The target was the bacterial peptide methionine sulfoxide reductase MsrB.

Target sequence: MNKIEKTNEEWKQELTPEQYRVLRESGTEAPFTGEYTSLDKDGTYRCAACGNQLFASDNKFESGCGWPSFDDVANSEAIETRPDTSHGMQREEVICARCGGHLGHVFPDGPKDTTELRYCINSVALDFKPKNQS

Starting binder sequence: DYVEKLKELFIKARESKNEEIRENGELSYKTIQKNYKGFEKMAKMIVAIVKKARKEGLSEEEIAKKLIIQWPALSLEFALEIVKKLQ

A model of the two together, with the target as the first chain:
């Protein structure tokens, strides 16, 4: 995997202000406002900044939290996690392994019949590619 | 009802002198304007989580932390206000 490194100015020129706020400044989008929160189509979800494949529709599920939720990653090299202990809580931040963009968090409260993981991901950090489209 | 109480709390949060609470209010106001059905669903889940956690004997601080896990945008201070409002 070829990692991507860009300056903050380069990212600001390539990303929308909201994409930059989320991906580069670790912001969170308003719940239930994202394009992909309730999307029910077959396809793949790529990093909006760098195009890295992150999640697949097969792993998407309805969590009710107001952000796209996935029970697994597209492949083992798609994302990296790191500890987030802010506010006395132990959470795992999820970042794009290619560009380092903030995506969201992963929690151990996902579906019990699959992974028990819930990747809670900002919709604005994702770019959906429908199945059978180029 | 509790959903209306939460709606009023989120709207009032936009006038708070506390910056984090104002930010929570502004994010929630976006949801109210763009997808009221989504807001209503979130509010009902908040009520359900708080009521169940109180029956299990959790403290208000523990309940507030559960809310933040489900909705990471919430600040701890505002999550505590939500829990206290729903007693």
């Amino acid at each position: 995997m070829n990692k991507i490194e860009k300056t903050n100015e380069e990212w600001k020129q390539e990303l929308t202000p909201e994409q930059y706020r989320v991906l580069r400044e670790s912001g969170t989008e308003a719940p239930f406002t994202g394009e992909y929160t309730s999307l029910d189509k077959d396809g793949t979800y790529r990093c909006a900044a760098c195009g890295n494949q992150l999640f697949a529709s097969d792993n998407k599920f309805e969590s009710g939290c107001g952000w796209p939720s996935f029970d697994d990653v597209a492949n083992s090299e798609a994302i990296e996690t790191r500890p987030d202990t802010s506010h006395g809580m132990q959470r795992e931040e999820v970042i794009c392994a290619r560009c380092g963009g903030h995506l969201g968090h992963v929690f151990p409260d996902g579906p019990k019949d699959t992974t028990e993981l819930r990747y809670c991901i900002n919709s604005v950090a994702l770019d959906f590619k429908p199945k059978n489209q180029s | 009802d509790y959903v209306e109480k939460l709606k009023e709390l989120f709207i009032k949060a936009r006038e708070s002198k506390n910056e984090e609470i104002r930010e929570n209010g502004e994010l929630s106001y976006k949801t109210i304007q763009k997808n009221y059905k989504g807001f209503e669903k979130m509010a009902k889940m908040i009520v359900a989580i708080v009521k169940k956690a109180r029956k299990e004997g959790l403290s208000e601080e523990e309940i507030a932390k559960k809310l933040i896990i489900q909705w990471p945008a919430l600040s701890l201070e505002f999550a505590l206000e939500i829990v206290k409002k729903l007693q």

All structures and changes in binding described here were predicted by computation, and none was checked by measurement.

## Step 1: positions 38, 41 and 71

The mutant with G to Y at position 38, K to S at 41 and W to F at 71 was predicted to bind far less avidly than its parent, the starting design. Binder G38 had grazed target F32, and K41 had packed against it. W71 had rested on target W67 and hydrogen-bonded to the C65 backbone. The mutant could not be placed reliably, so the cause stayed unclear.

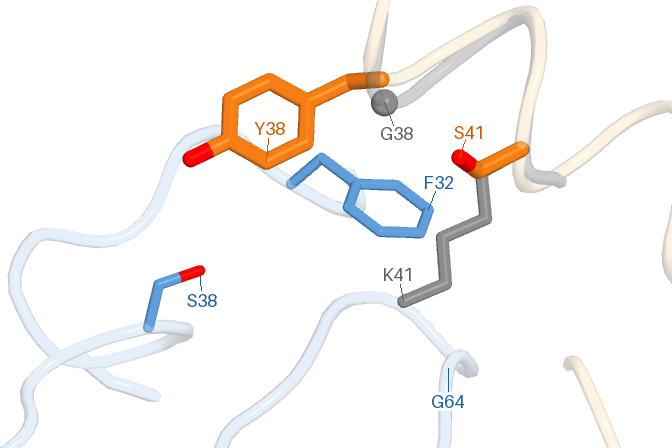
G to Y at 38 and K to S at 41, overlaid on the parent's pose near target F32, S38 and G64, with old side chains gray, new ones orange and target residues blue. Dashes in these pictures mark polar contacts in a single prediction; the text follows the consensus of the predictions, so the two can differ.

## Step 2: position 27

L to Y at position 27 was evaluated, and the prediction was unfavorable. Binder L27, in helix 2, had packed against target A30. A bulky aromatic ring may have fitted poorly there, although no dependable model of the complex emerged to show it.

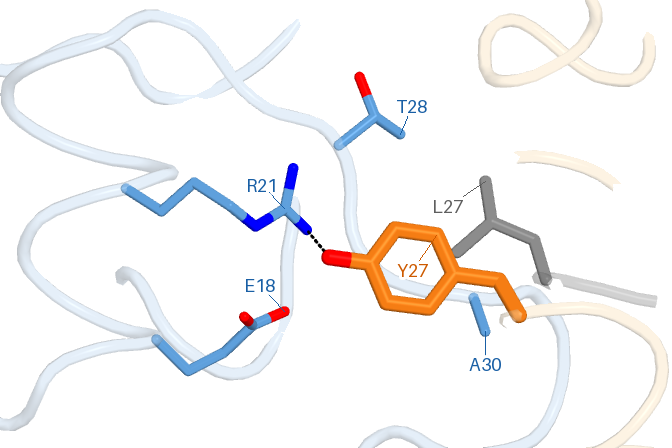
L to Y at 27, with target E18, R21, T28 and A30.

## Step 3: positions 38, 68 and 70

The variant carrying G to L at position 38, I to M at 68 and Q to V at 70 was predicted to underperform the parent by a wide margin. In helix 4, binder I68 had leaned on target M89, while Q70 had brushed S63, C65, W67 and R118. The variant's placement was uncertain, and no single mutation could be blamed.

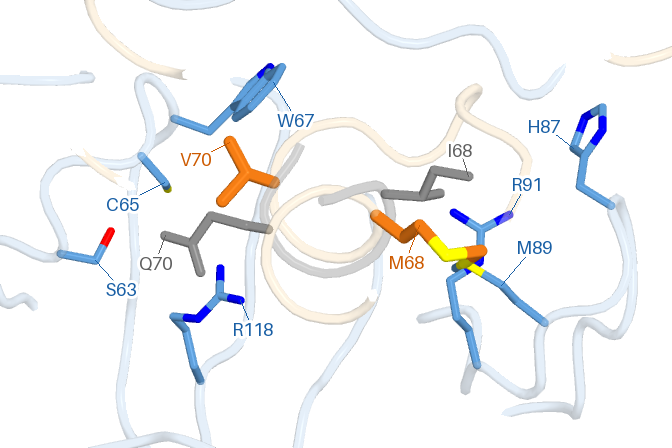
Q to V at 70 and I to M at 68, with target C65, W67, M89 and R118.

## Step 4: positions 41, 68 and 70

With K to F at position 41, I to V at 68 and Q to H at 70, predicted binding weakened. Phenylalanine might have seemed a natural partner for target F32, but the combination gave no trustworthy binding geometry in which to judge it. The starting design remained the parent.

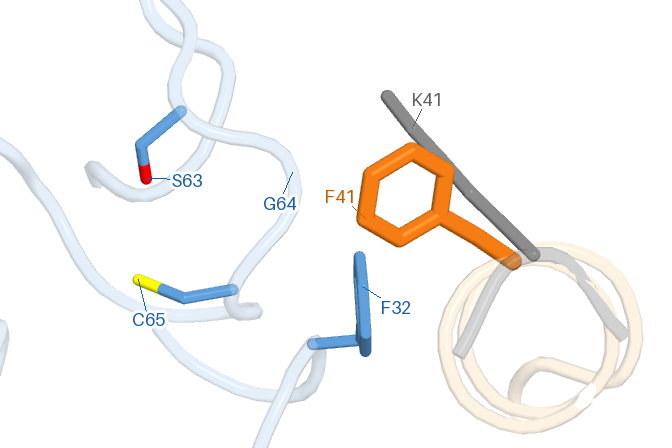
K to F at 41, overlaid on the parent's pose near target F32, G64 and C65.

## Step 5: position 71

The mutant with W to S at position 71 was expected to bind more avidly than the parent, and it was carried forward. This loop residue gave up its hydrogen bond to the target's C65 backbone and now only grazed W67. Binder M45 also lost contact with target G64, and I69 with M89. These losses did not explain the gain, though a small side chain may have let the loop settle more easily.

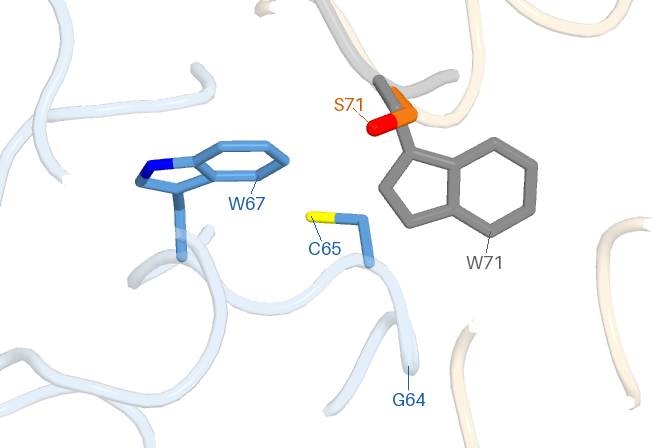
W to S at 71, with target G64, C65 and W67.

## Step 6: positions 31, 38 and 75

T to Q at position 31, G to Y at 38 and S to W at 75 were evaluated together, and the prediction was strongly unfavorable. Binder T31 had hydrogen-bonded to the backbone of target P31, and S75 had lightly touched H87. No reliable complex was obtained. As in steps 1 and 3, a large predicted loss accompanied the replacement of G38 in helix 3. This hinted at limited room, but that mutation was never isolated.

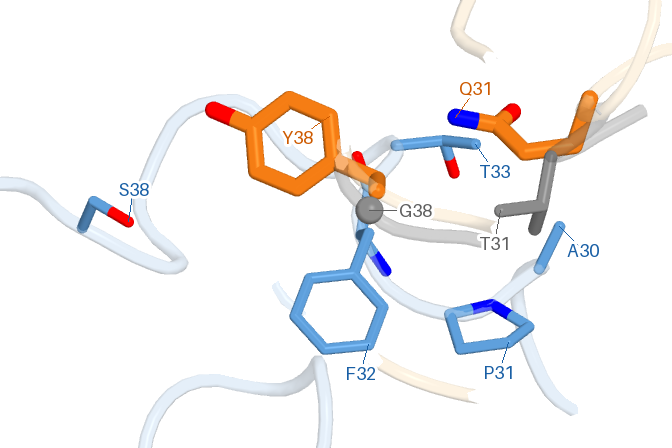
T to Q at 31 and G to Y at 38, overlaid on the parent's pose near target P31, F32 and T33.

## Step 7: position 20

The variant with E to T at position 20 paralleled the parent in predicted binding and was not kept. Binder E20 had only skimmed target H87, and threonine made no lasting contact, suggesting that little depended on this side chain.

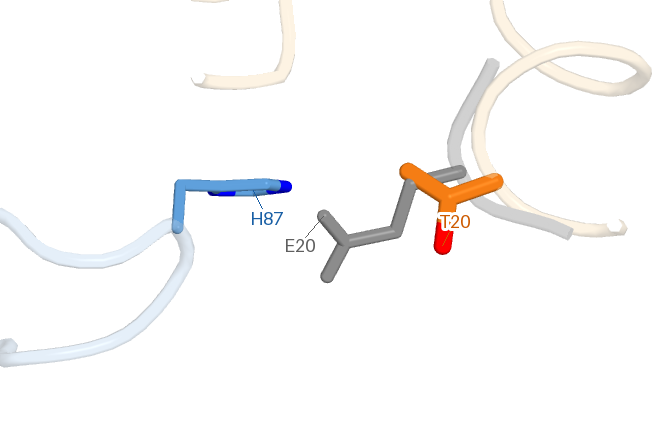
E to T at 20, with target H87.

## Step 8: position 68

With I to M at position 68, predicted binding improved, giving a new parent. Methionine packed against target M89 as isoleucine had, while binder I69 regained M89 and S71 settled against W67. The longer, unbranched side chain may have adapted better to this nonpolar contact. The same mutation had appeared in step 3, a reminder that a combination's outcome need not describe each member.

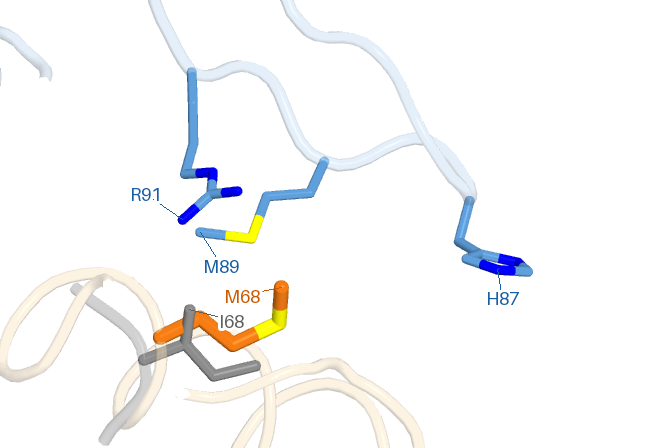
I to M at 68, with target H87, M89 and R91.

## Step 9: position 70

The mutant with Q to K at position 70 was predicted to bind more avidly and became the parent. Binder K70 kept glutamine's packing against target C65 and added a salt bridge to D109. It also brought a positive charge near target R118, but the attraction apparently outweighed that repulsion.

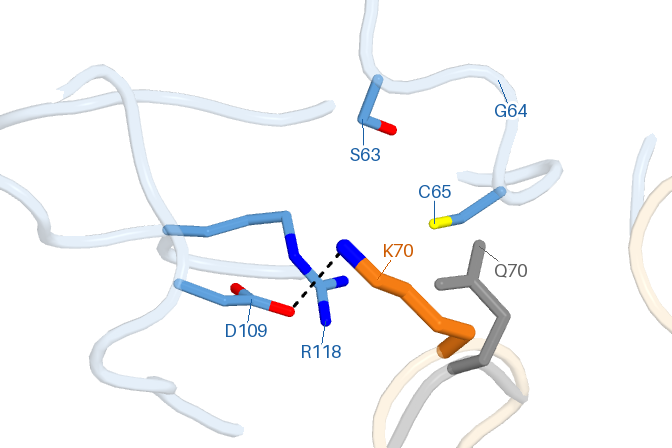
Q to K at 70, with target C65, D109 and R118.

## Step 10: positions 19, 27 and 28

E to P at position 19, L to V at 27 and S to I at 28 were evaluated together. The prediction was favorable, and all three helix 2 mutations were retained. Binder residue 19 made no persistent contact before or after, and V27 preserved the packing against target A30. Unlike serine, I28 packed against target P31, which gained binder T31 as a packing partner but lost M42. Nonpolar cover for the proline ring was a plausible benefit, although the individual contributions were not separated.

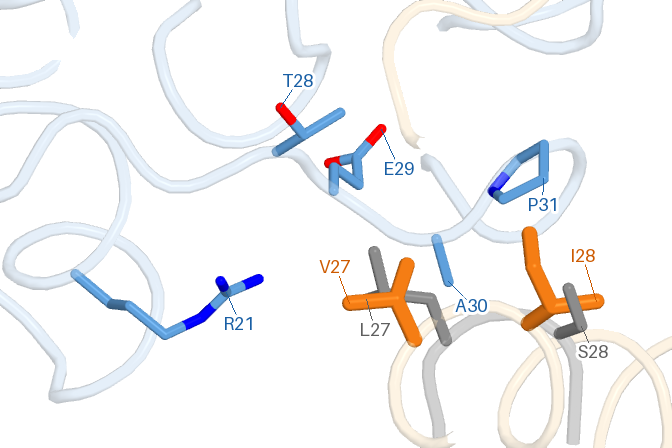
L to V at 27 and S to I at 28, with target A30 and P31.

## Step 11: position 34

The variant with K to L at position 34 was predicted to match the parent and was set aside. Both binder side chains packed against target T33, suggesting that lysine's hydrocarbon stem served as well as leucine.

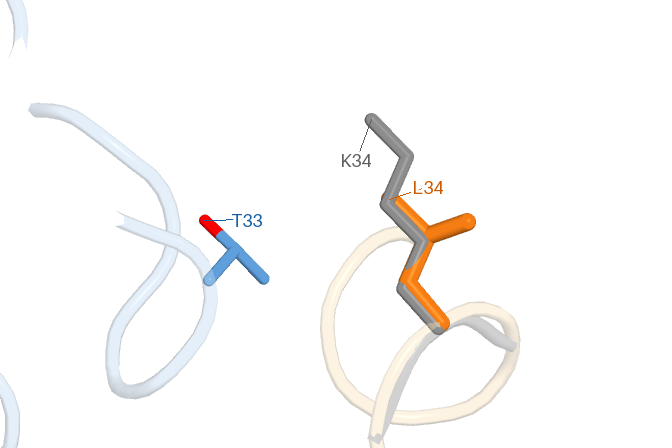
K to L at 34, with target T33.

## Step 12: position 73

With A to L at position 73, predicted binding held steady, so alanine stayed. Leucine kept this loop residue's contact with target W67 and also reached T28, but binder T31 stopped packing against target P31. The two changes may have offset each other.

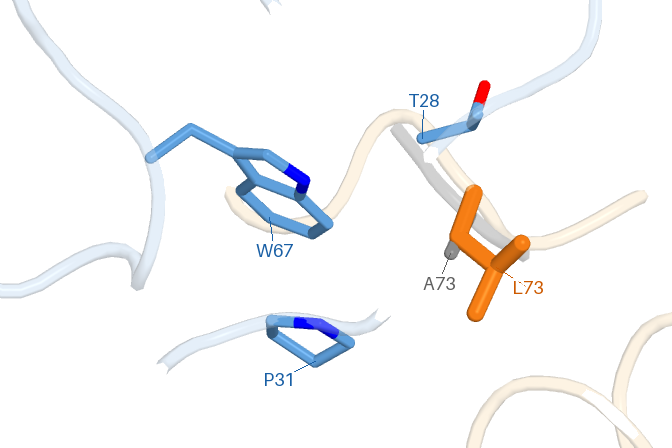
A to L at 73, with target T28, P31 and W67.

## Step 13: position 28

The mutant with I to L at position 28 was expected to bind much as the parent did, and it was not adopted. Both isomers packed against target P31, and binder M42 regained contact with that proline. The exact branching of this nonpolar side chain seemed unimportant.

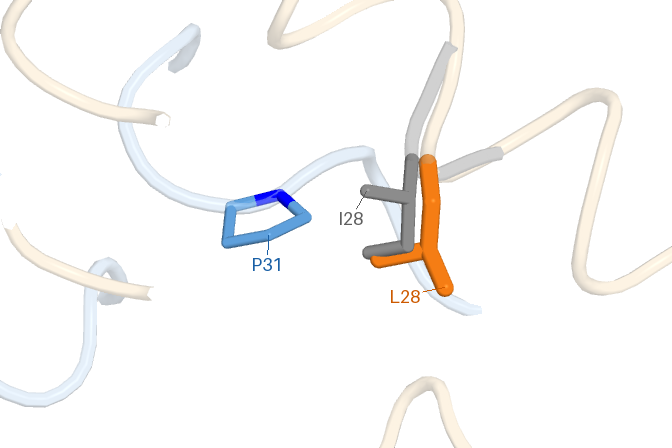
I to L at 28, with target P31.

## Step 14: position 71

S to E at position 71 was evaluated, and the prediction was sharply unfavorable. Glutamate packed against target W67, which serine only grazed in this parent, but binder P72 lost contact with C120. Pressing a carboxylate against an aromatic ring probably cost hydration and may have displaced the loop. Together with step 5, this suggested that a small, uncharged residue fitted best.

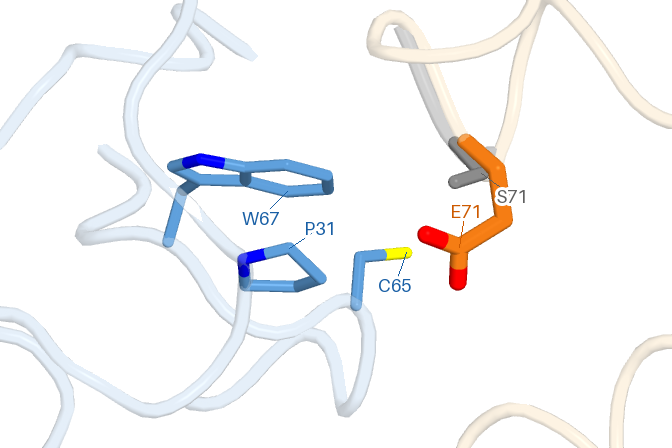
S to E at 71, with target P31, C65 and W67.

## Step 15: position 34

The variant with K to I at position 34 was predicted to perform on a par with the parent, and lysine was retained. Isoleucine also packed against target T33, reinforcing the impression that this contact did not need a charge.

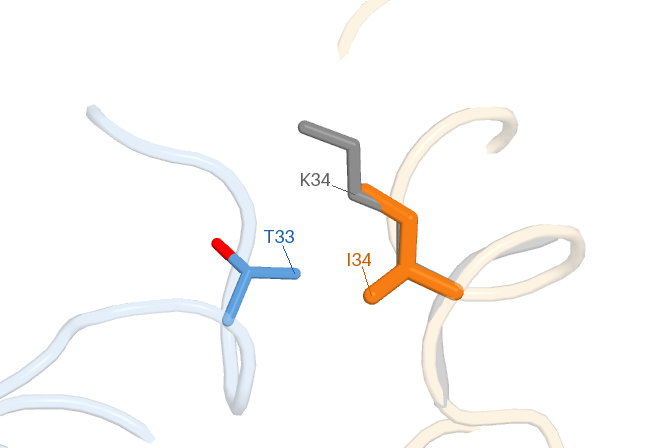
K to I at 34, with target T33.

## Step 16: positions 72, 75 and 76

With P to E at position 72, S to N at 75 and L to F at 76, predicted binding weakened, and the parent stood. Binder P72 had packed against target W67, F107 and C120, with its backbone hydrogen-bonded to R91. Glutamate lost W67 and R91 while gaining packing and a hydrogen bond with H105. N75 pressed closer to target H87, and F76 kept leucine's backbone bond to H87 and packing against G88. Replacing a rigid, nonpolar proline with a charge was a likely cause, though it was not tested alone.

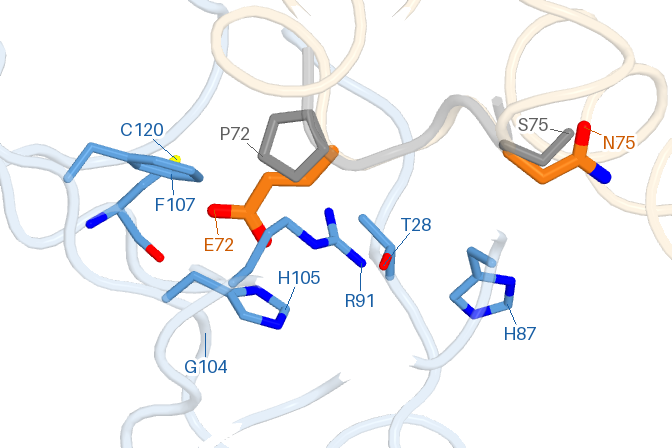
P to E at 72 and S to N at 75, with target H87, R91, H105, F107 and C120.

## Step 17: position 69

The mutant with I to K at position 69 was predicted to bind less avidly than the parent and was dropped. Both binder residues packed against target F107 and hydrogen-bonded to R118 through their backbone. The contacts therefore offered no explanation, although a charged side chain may have suited the phenyl ring less well.

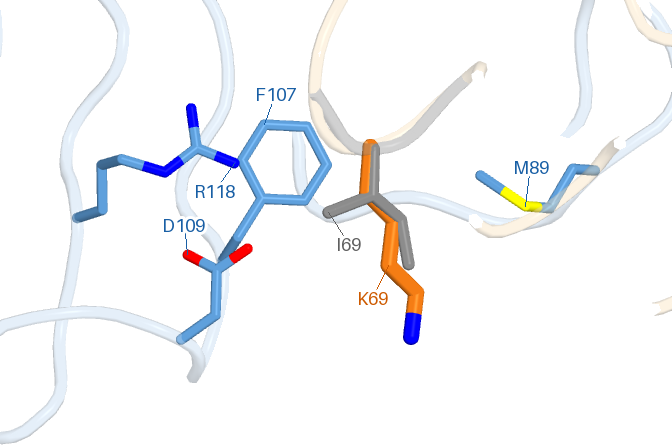
I to K at 69, with target M89, F107, D109 and R118.

## The final design and the target's preferences

The best design came from step 10 and carried P19, V27, I28, M68, K70 and S71. It was predicted to bind far better than the starting design, with a confidently modelled interface.

Final binder sequence: DYVEKLKELFIKARESKNPEIRENGEVIYKTIQKNYKGFEKMAKMIVAIVKKARKEGLSEEEIAKKLMIKSPALSLEFALEIVKKLQ

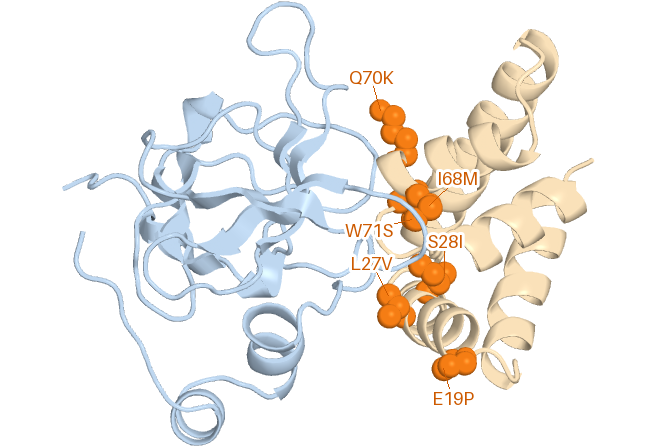
The final complex, with the target pale blue, the binder pale orange and the side chains that differed from the start as orange spheres.

The predictions favored an interface built around helix 4 and the following loop. Binder M68 supplied flexible packing against target H87 and M89, nonpolar I69 covered F107, and positively charged K70 paired with D109. Position 71 did best with a small serine, beside a proline at 72 that met target W67, F107 and C120. The backbones of binder I69, P72 and L76 hydrogen-bonded to target R118, R91 and H87, respectively.

Along helix 2, the predictions favored aliphatic residues at binder positions 27 and 28, facing target A30 and P31. Binder T31 and N35 bonded to the backbone of target P31 and F32, while K41 and M42 in helix 3 packed against F32. Positions 20, 34 and 73 tolerated the substitutions tried, without benefit.

The predictions argued against tyrosine at binder position 27, lysine at 69, and tryptophan or glutamate at 71. Less firmly, because these changes appeared only in combinations, they also argued against enlarging G38 or replacing P72.